# Side-chain replacements in an antibody Fv modelled against ribosomal protein bS20

The target was small ribosomal subunit protein bS20 from an Acidobacteriota bacterium.

Target sequence: MANIKSAAKKARRDVKARLRNRGSRSSLKTQLKSFDALILSGNRAEALKLLPAIFGLVDRAQKTGLIHKNAANRKKSRLSIKVKKLK

Starting Fv, with heavy (H:) and light (L:) chains each numbered sequentially: VH: EVQLVQSGGGLVQPGRSLRLSCTASGFTFGNYWMSWVRQAPGKGLEWVGFIIFKFLDYTTEYAASVKGRFTISRDDSKSIAYLQMNSLKTEDTAVYYCTRWSILDHYWGQGTLVTVSS VL: DVVMTQSPLSLPVTPGEPASISCRSSQSVLSSNGRNYLDWYLQKPGQSPQLLIYLASNRASGVPDRFSGSGSGTDFTLKISRVEAEDVGVYYCMQNLDLSNYTFGPGTKVDIK

Predicted complex (target, then binder):
């Protein structure tokens, strides 16, 4: 199980690496999947504490044009629903 | 750079109300929890409460000592967090800090003194 | 509520020497996933508090490596391997295991002898 410091550091590093759009969509999808797994491996309180980092990643992807605003909002909403269901 | 600039403190009589403001800049305000912590003169830190972001319906939690009297709110369009303090008591006298909370980083405002005295 | 205690409450130090602060919680702050939700803060004179250690043992960004945290469950320690003059202030532990009722220890005042 990845620790929270490692996951947050990875998320920040990954956002900084995204100055190019082409291969970045595949990398973004991979990073979001990895972050989803990390969030869901913790209890609800732990998952809630991780959400700011992944929301930052999603917002930067939207600002750089990697994903549309509607897709960014949908991802945040779906992650929030998943976290609400955790014990 | 992250900044949290606080305002709204002062001297008030017991039973009265006061609203504190915390204006944020340098980060995406809507992605973060905002929290309030207070420190009575010469004493330690006491958590007051927090407000979560929009995607979790702005859920709030409060310390037992203030629940029912204090209300935390936020205006994401203005990047401002608020602490509404009603039915103030002398034991509420403290410096109040707003904080931006995350796992890795906590940023704190400069603090605002609230004095509750007759 | 989870009651936090600290020892000592006052700690006079000599620059260059090690220092150690103990924190104890009335209930375990260890999560089911093996994480200890225990932070350490430093409030330097006249300043707002700053985060030193999170999750019991992780240094926050910019914190010198002379600071280290350890412990699990109910017993935690902050160590300063070689105290510097800038390390004076009040050190607080804080538990944040659940989403509500975060609680701080009473603080340990570190001063130069």
């Amino acid at each position: 199980m990845a620790n929270i410091k490692s996951a947050a550091k990875k998320a920040r590093r990954d956002v900084k690496a995204r100055l190019r759009n082409r291969g970045s969509r595949s990398s973004l999808k991979t990073q979001l999947k990895s972050f989803d797994a990390l969030i869901l491996s913790g209890n609800r309180a732990e998952a809630l504490k991780l959400l700011p980092a992944i929301f930052g990643l999603v917002d930067r992807a939207q600002k750089t044009g990697l994903i549309h605003k509607n897709a960014a909002n949908r991802k945040k909403s779906r992650l929030s629903i998943k976290v609400k269901k955790l014990k | 750079e992250v900044q949290l600039v606080q305002s709204g403190g002062g001297l008030v009589q017991p039973g009265r109300s006061l609203r504190l403001s915390c204006t944020a800049s340098g980060f995406t305000f809507g992605n973060y929890w905002m929290s309030w912590v207070r420190q009575a003169p010469g004493k330690g830190l006491e958590w007051v409460g927090f407000i979560i972001f929009k995607f979790l319906d702005y859920t709030t939690e409060y310390a037992a000592s203030v629940k029912g009297r204090f209300t935390i709110s936020r205006d994401d369009s203005k990047s401002i967090a608020y602490l509404q303090m009603n039915s103030l008591k002398t034991e509420d006298t403290a410096v109040y800090y707003c904080t931006r909370w995350s796992i890795l980083d906590h940023y704190w405002g400069q603090g605002t003194l609230v004095t509750v005295s007759s | 509520d989870v009651v936090m205690t600290q020892s000592p409450l006052s700690l006079p130090v000599t620059p260059g020497e090690p220092a150690s602060i103990s924190c104890r919680s009335s209930q375990s702050v260890l999560s089911s996933n093996g994480r200890n939700y225990l932070d350490w803060y430093l409030q330097k004179p006249g300043q707002s508090p700053q985060l030193l250690i999170y999750l019991a043992s992780n240094r926050a960004s910019g914190v010198p490596d002379r600071f280290s945290g350890s412990g699990s469950g109910t017993d935690f320690t902050l160590k300063i391997s070689r105290v510097e003059a800038e390390d004076v202030g009040v050190y607080y532990c804080m538990q944040n295991l659940d989403l509500s009722n975060y609680t701080f220890g009473p603080g340990t005042k570190v001063d130069i002898k």

All structures and effects on binding were computed, and none was measured.

## CDR-H1 and the other heavy- and light-chain loops

The first mutant combined H:asparagine 31 to aspartate with L:arginine 35 to valine. H:Asn31 had rested on target Phe55 and hydrogen-bonded to Asp59, while L:Arg35 had formed a salt bridge with target Glu46. The model indicated essentially unaltered binding. H:Asp31 gained a salt bridge with target Lys76 but sat near the like charge of Asp59, effects that may have cancelled. L:Val35 only grazed target Glu46.

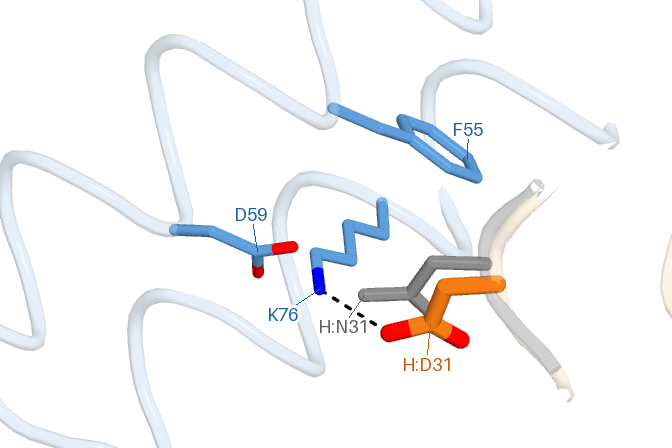
H:Asn31 (old side chain, gray) to aspartate (new, orange) beside target Phe55, Asp59 and Lys76 (blue), with the old binder superposed on the new pose. Dashes in these pictures mark polar contacts in a single prediction; the text follows the consensus of the predictions, so the two can differ.

The next mutant, again made from the starting design, carried H:asparagine 31 to lysine, H:isoleucine 103 to proline and L:arginine 59 to lysine. H:Asn31 had touched target Phe55 and Asp59, H:Ile103 had lain against target Lys49, and L:Arg59 had no stable contact. Together they shifted predicted binding very unfavorably. The complex could not be modelled reliably. Proline may have distorted CDR-H3, or the new H:Lys31 may have been repelled by target Lys76.

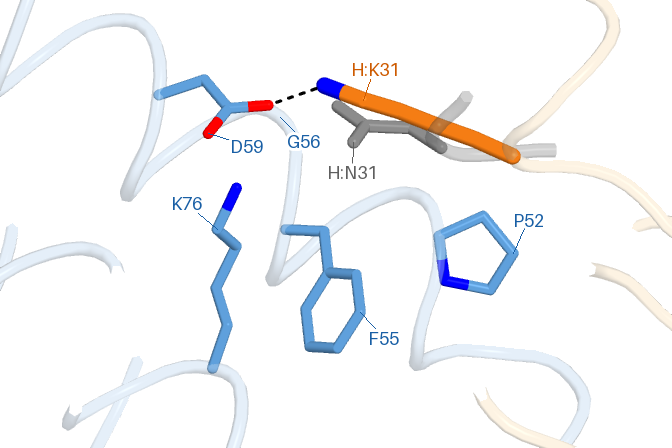
H:Asn31 to lysine, with target Pro52, Phe55, Gly56, Asp59 and Lys76.

H:phenylalanine 55 to glutamate was tested with H:leucine 104 to proline and L:arginine 35 to leucine. H:Phe55 had packed against target Phe55, Lys76 and Ser77, H:Leu104 had no consistent partner, and L:Arg35 had paired with target Glu46. Predicted binding after these replacements was greatly reduced. No dependable pose emerged, although a charge against the target's aromatic ring and a proline in CDR-H3 were both plausible liabilities.

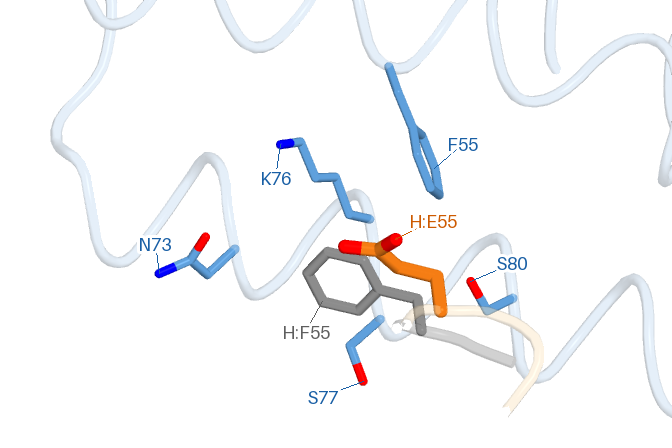
H:Phe55 to glutamate, superposed on the earlier pose, with target Phe55, Asn73, Lys76, Ser77 and Ser80.

L:arginine 35 to serine altered only the residue that had formed the salt bridge with target Glu46. It was predicted to be neutral for binding. The serine made no lasting contact, so the bridge appeared dispensable, perhaps because other CDR-L1 residues also engaged that carboxylate.

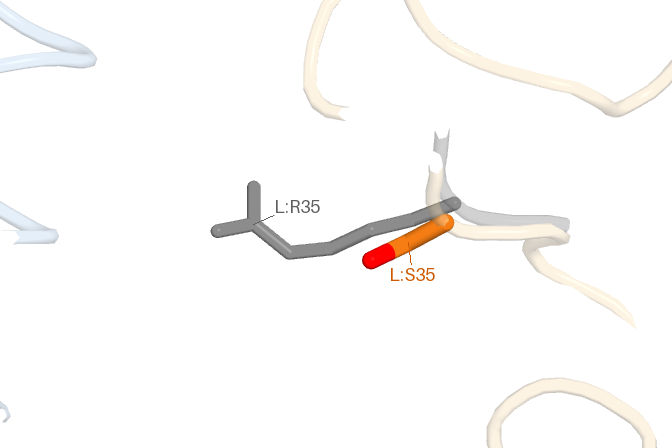
L:Arg35 to serine, with the old binder superposed on the new pose and no target residue near enough to draw.

## The light-chain loops and CDR-H3

L:serine 31 to asparagine was paired with L:asparagine 96 to glutamate. L:Ser31 had hydrogen-bonded to target Glu46, and the backbone of L:Asn96 to target Lys49. Modelled binding was about the same. L:Glu96 formed a salt bridge with target Lys49, while L:Asn31 merely brushed target Asn43. Elsewhere, L:Tyr37 lost its packing against target Lys49 and reached Asn43, and H:Trp33 left target Leu48. Such losses may have offset the new charge pair.

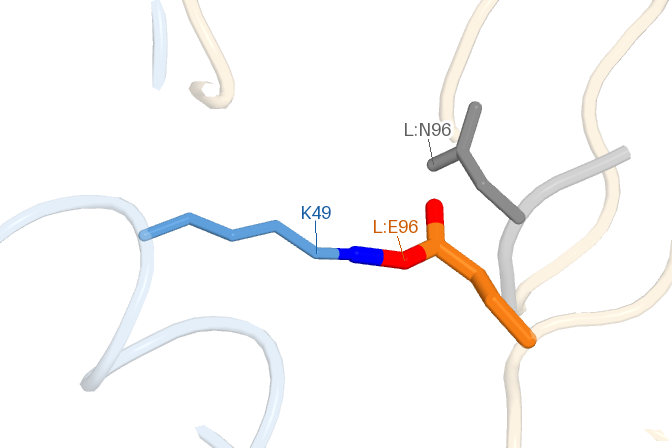
L:Asn96 to glutamate, with target Lys49.

Another mutant combined L:serine 31 to proline, L:serine 32 to arginine and L:asparagine 96 to aspartate. L:Ser31 and L:Asn96 had bonded to target Glu46 and Lys49, respectively, and L:Ser32 had no regular contact. Placed in the best design so far, they left predicted binding about where it was. The pose shifted, and neither new CDR-L1 residue engaged the target. L:Asp96 kept the backbone bond and added a salt bridge to target Lys49, again without net gain, possibly because exposed charges are already well satisfied by water.

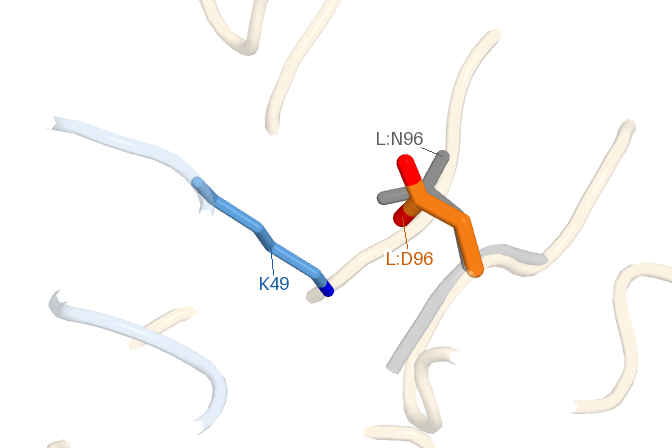
L:Asn96 to aspartate, with target Lys49 and the old binder superposed on the new pose.

L:asparagine 33 to serine accompanied L:leucine 99 to proline. L:Asn33 had both packed against and hydrogen-bonded to target Glu46, and L:Leu99 had covered target Ala45 and Leu48. Computed binding afterwards was essentially unchanged. L:Ser33 preserved the hydrogen bond and L:Pro99 still met target Ala45, which may have been enough for these smaller residues to serve.

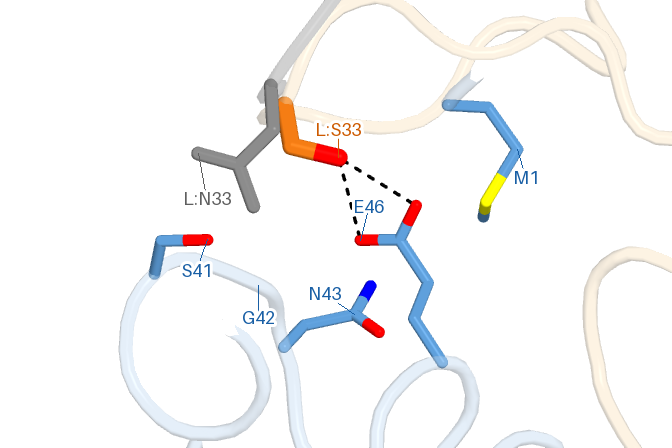
L:Asn33 to serine, with target Met1, Ser41, Gly42, Asn43 and Glu46.

H:isoleucine 103 to phenylalanine was combined with H:leucine 104 to proline and L:arginine 35 to leucine. H:Ile103 had contacted target Lys49, H:Leu104 had no settled contact, and L:Arg35 had bridged to target Glu46. The set was predicted to be unfavorable for binding. Its pose was uncertain. Since L:Arg35 had been replaceable, suspicion fell on CDR-H3, where the ring added bulk and proline restricted the backbone and removed its amide hydrogen.

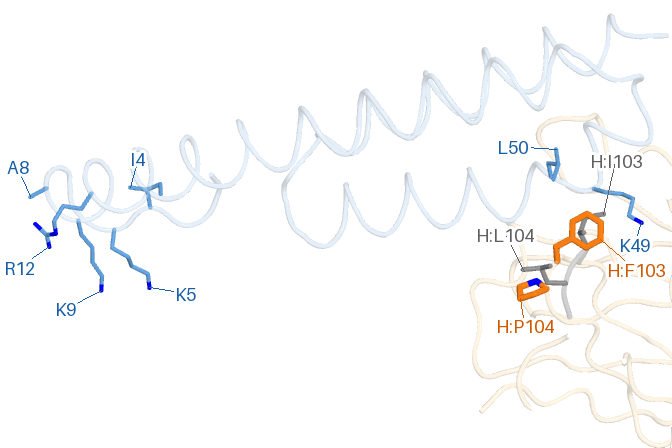
H:Ile103 to phenylalanine and H:Leu104 to proline, with target residues including Lys5, Arg12, Lys49 and Leu50.

The following mutant carried L:asparagine 33 to tyrosine, L:tyrosine 37 to methionine and L:asparagine 58 to leucine. L:Asn33 and L:Tyr37 had hydrogen-bonded to and packed against target Glu46, with L:Tyr37 also touching target Lys49. L:Asn58 had no persistent contact. The model returned little change in binding. In a shifted pose, L:Tyr33 lay across target Ser41, Gly42 and Asn43, L:Met37 kept the packing against target Glu46 and Lys49, and L:Leu58 remained unengaged. Added packing may have compensated for the lost hydrogen bonds.

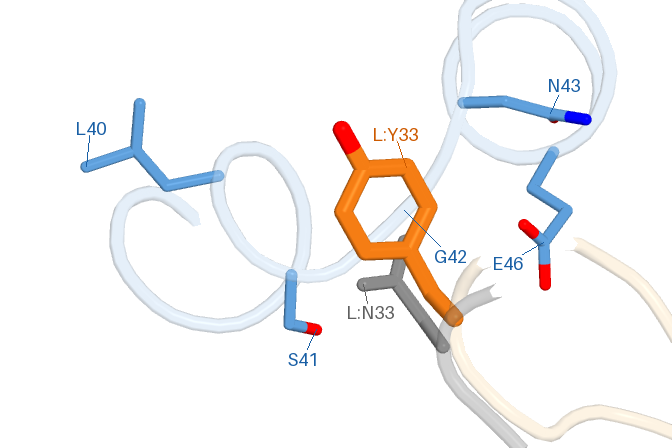
L:Asn33 to tyrosine, with target Leu40, Ser41, Gly42, Asn43 and Glu46 and the old binder superposed on the new pose.

## The surface around target Phe55

H:asparagine 31 to threonine was made with the framework replacement L:tyrosine 54 to phenylalanine. H:Asn31 had contacted target Phe55 and Asp59, whereas L:Tyr54 had no stable partner. In the best design so far, the pair left modelled binding roughly as before. H:Thr31 lay against target Phe55 and Lys76 without bonding to Asp59, apparently an even trade. L:Phe54 stayed out of contact, and H:Ile103 lost touch with target Lys49.

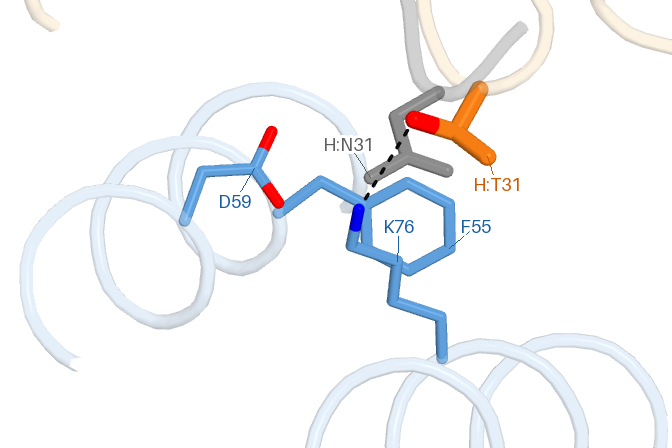
H:Asn31 to threonine, with target Phe55, Asp59 and Lys76 and the old binder superposed on the new pose.

H:phenylalanine 53 to asparagine was joined by L:asparagine 33 to phenylalanine. H:Phe53 had covered target Leu51, Pro52 and Phe55, and L:Asn33 had engaged target Glu46. Predicted binding after both was about unchanged. H:Asn53 only skimmed target Phe55, but L:Phe33 spread over target Ser41, Gly42, Asn43 and Glu46. A gain at one site may have masked a loss at the other, so H:Phe53 could not be judged dispensable.

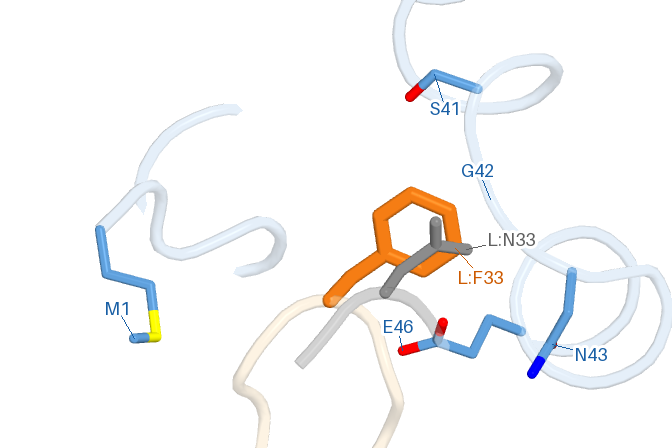
L:Asn33 to phenylalanine, with target Met1, Ser41, Gly42, Asn43 and Glu46.

H:asparagine 31 to serine was paired with H:phenylalanine 55 to leucine. Both old residues had touched target Phe55, with H:Asn31 also bonding to target Asp59 and H:Phe55 meeting target Lys76 and Ser77. The pair was predicted to be favorable for binding and became the best design so far. H:Ser31 kept the packing and hydrogen-bonded to both target Asp59 and Lys76, as suits a hydroxyl that can donate and accept. H:Leu55 retained the ring's contacts and added a backbone hydrogen bond to target Lys84, while H:Leu56 reached target Leu51. The smaller side chains may have allowed closer seating, but their contributions were not separated.

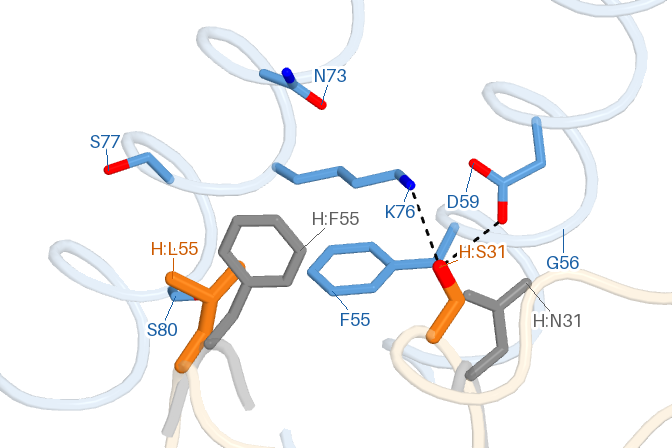
H:Phe55 to leucine and H:Asn31 to serine, with target residues including Phe55, Asp59, Lys76 and Ser77.

## CDR-H3, CDR-L3 and the surfaces near target Leu48 and Lys49

H:leucine 104 to glutamate was introduced alone into that design, where the leucine had lain against target Ala53. The model indicated improved binding, and the replacement was carried forward. H:Glu104 hydrogen-bonded to target Gln31, suggesting that this position could profit from a long polar side chain. Some benefit may have been indirect: L:Asn33 gained contacts with target Leu38 and Ser41, and L:Leu99 with target Lys49, although H:Leu56 withdrew from target Leu51.

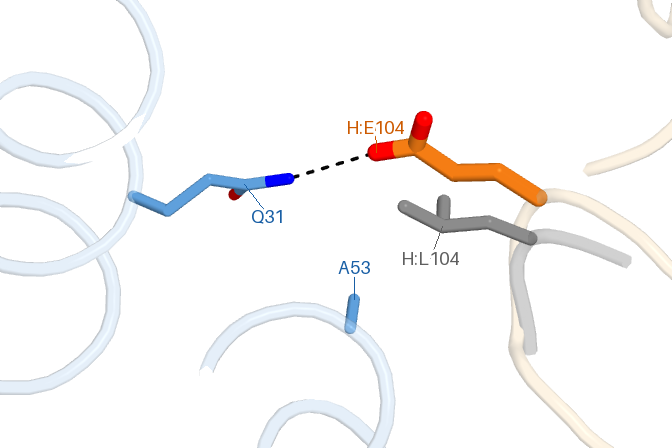
H:Leu104 to glutamate, with target Gln31 and Ala53.

L:serine 31 to asparagine, L:leucine 97 to glutamate and L:leucine 99 to threonine were then combined. L:Ser31 had bonded to target Glu46, the L:Leu97 backbone had bonded to target Lys49, and L:Leu99 had covered target Ala45, Leu48 and Lys49. Placed in the best design so far, they sharply lowered predicted binding. There was no trustworthy pose to explain the loss. L:Asn31 had been tolerated in an earlier mutant, which pointed tentatively to making both CDR-L3 leucines polar.

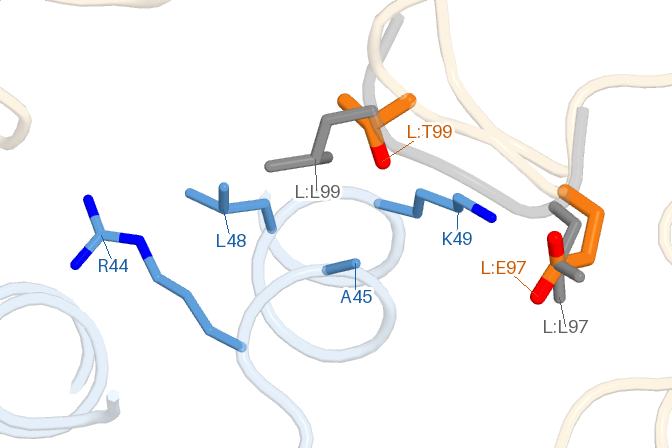
L:Leu99 to threonine and L:Leu97 to glutamate, with target Arg44, Ala45, Leu48 and Lys49.

The next mutant carried H:leucine 56 to isoleucine, L:tyrosine 37 to tryptophan and L:asparagine 96 to methionine. H:Leu56 had touched target Leu48, Ser80 and Lys84, L:Tyr37 had engaged target Glu46 and Lys49, and L:Asn96 had made a backbone bond to target Lys49. Computed binding afterwards was improved, and all three were kept. H:Ile56 additionally reached target Leu51. L:Trp37 preserved the packing and the hydrogen bond to target Glu46, and L:Met96 kept the backbone bond, while L:Leu99 lost target Leu48. A closer nonpolar fit was a plausible cause, though no single replacement could be credited.

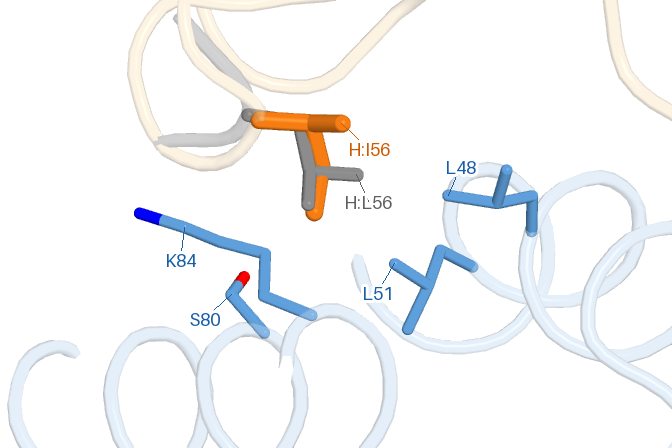
H:Leu56 to isoleucine, with target Leu48, Leu51, Ser80 and Lys84.

H:isoleucine 103 to threonine changed a residue that by then lay against target Lys49 and Leu50. It was predicted to be neutral for binding and was not retained. The threonine hydrogen-bonded to the backbone of target Lys49, which apparently made up for the lost packing while preserving a branched shape.

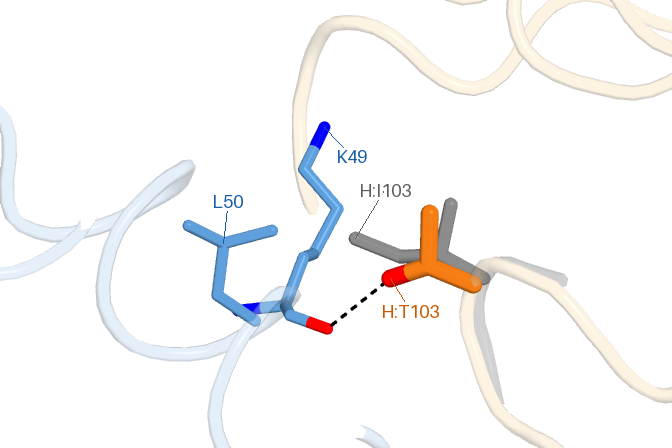
H:Ile103 to threonine, with target Lys49 and Leu50.

H:serine 31 to asparagine and H:isoleucine 56 to leucine restored two starting residues. H:Ser31 had touched target Phe55 and bonded to Asp59 and Lys76, and H:Ile56 had contacted target Leu48, Leu51, Ser80 and Lys84. The model showed severely impaired binding, so neither was kept. H:Asn31 still bonded to target Asp59 but lost the Phe55 contact and only packed against Lys76. H:Thr28 also lost its contact with target Asp59. H:Leu56 kept the isoleucine's partners, so the contacts implicated CDR-H1 more, without isolating it or fully explaining the size of the drop.

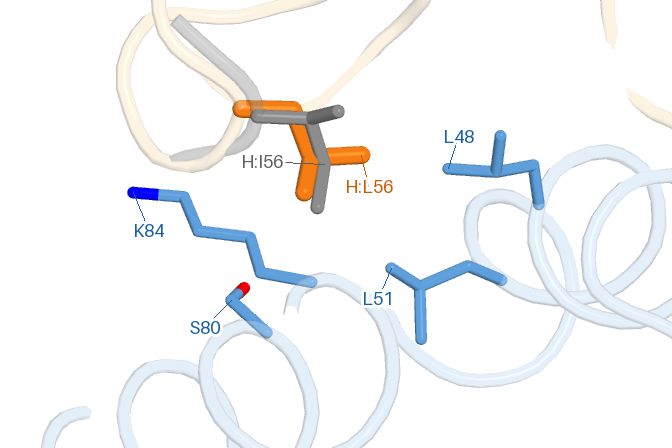
H:Ile56 to leucine, with target Leu48, Leu51, Ser80 and Lys84.

## The interface as a whole

The best design overall carried H:Ser31, H:Leu55, H:Ile56, H:Glu104, L:Trp37 and L:Met96. It was predicted to bind far better than the start, with a confidently modelled interface.

Its sequence: VH: EVQLVQSGGGLVQPGRSLRLSCTASGFTFGSYWMSWVRQAPGKGLEWVGFIIFKLIDYTTEYAASVKGRFTISRDDSKSIAYLQMNSLKTEDTAVYYCTRWSIEDHYWGQGTLVTVSS VL: DVVMTQSPLSLPVTPGEPASISCRSSQSVLSSNGRNWLDWYLQKPGQSPQLLIYLASNRASGVPDRFSGSGSGTDFTLKISRVEAEDVGVYYCMQMLDLSNYTFGPGTKVDIK

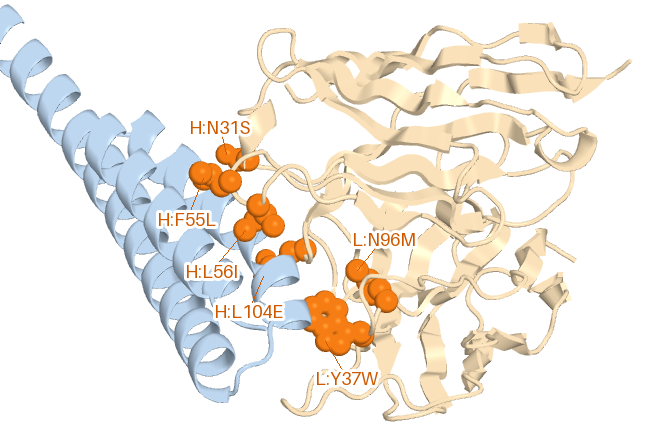
The whole complex, with the target pale blue, the binder pale orange and side chains differing from the start as orange spheres.

The predictions favored nonpolar cover for the helical surface around target Leu48, Leu51, Pro52 and Phe55. H:Trp33, H:Phe53 and H:Trp101 supplied rings, and H:Leu55 and H:Ile56 supplied aliphatic packing. At the margins, the preferred arrangement had a small hydroxyl at H:31 between target Asp59 and Lys76, and H:Asp57 paired with target Lys84. Glutamate at H:104 was the only gain isolated to one replacement, although its bond to target Gln31 was not evident in the best design.

Target Lys49 was held by packing from H:Trp33, H:Trp101, H:Ile103, L:Trp37 and L:Leu99, and by backbone hydrogen bonds from L:96 and L:97. Mutants adding an acid at L:96 brought no predicted gain. Target Glu46 was met by hydrogen-bond donors at L:31 and L:37, while L:33 and L:35 tolerated varied side chains.

The predictions argued against proline at H:103 or H:104, making both L:Leu97 and L:Leu99 polar, and restoring H:Asn31 together with H:Leu56. Lysine at H:31 and glutamate at H:55 were also suspect. Each of these cautions came from mutants with several replacements.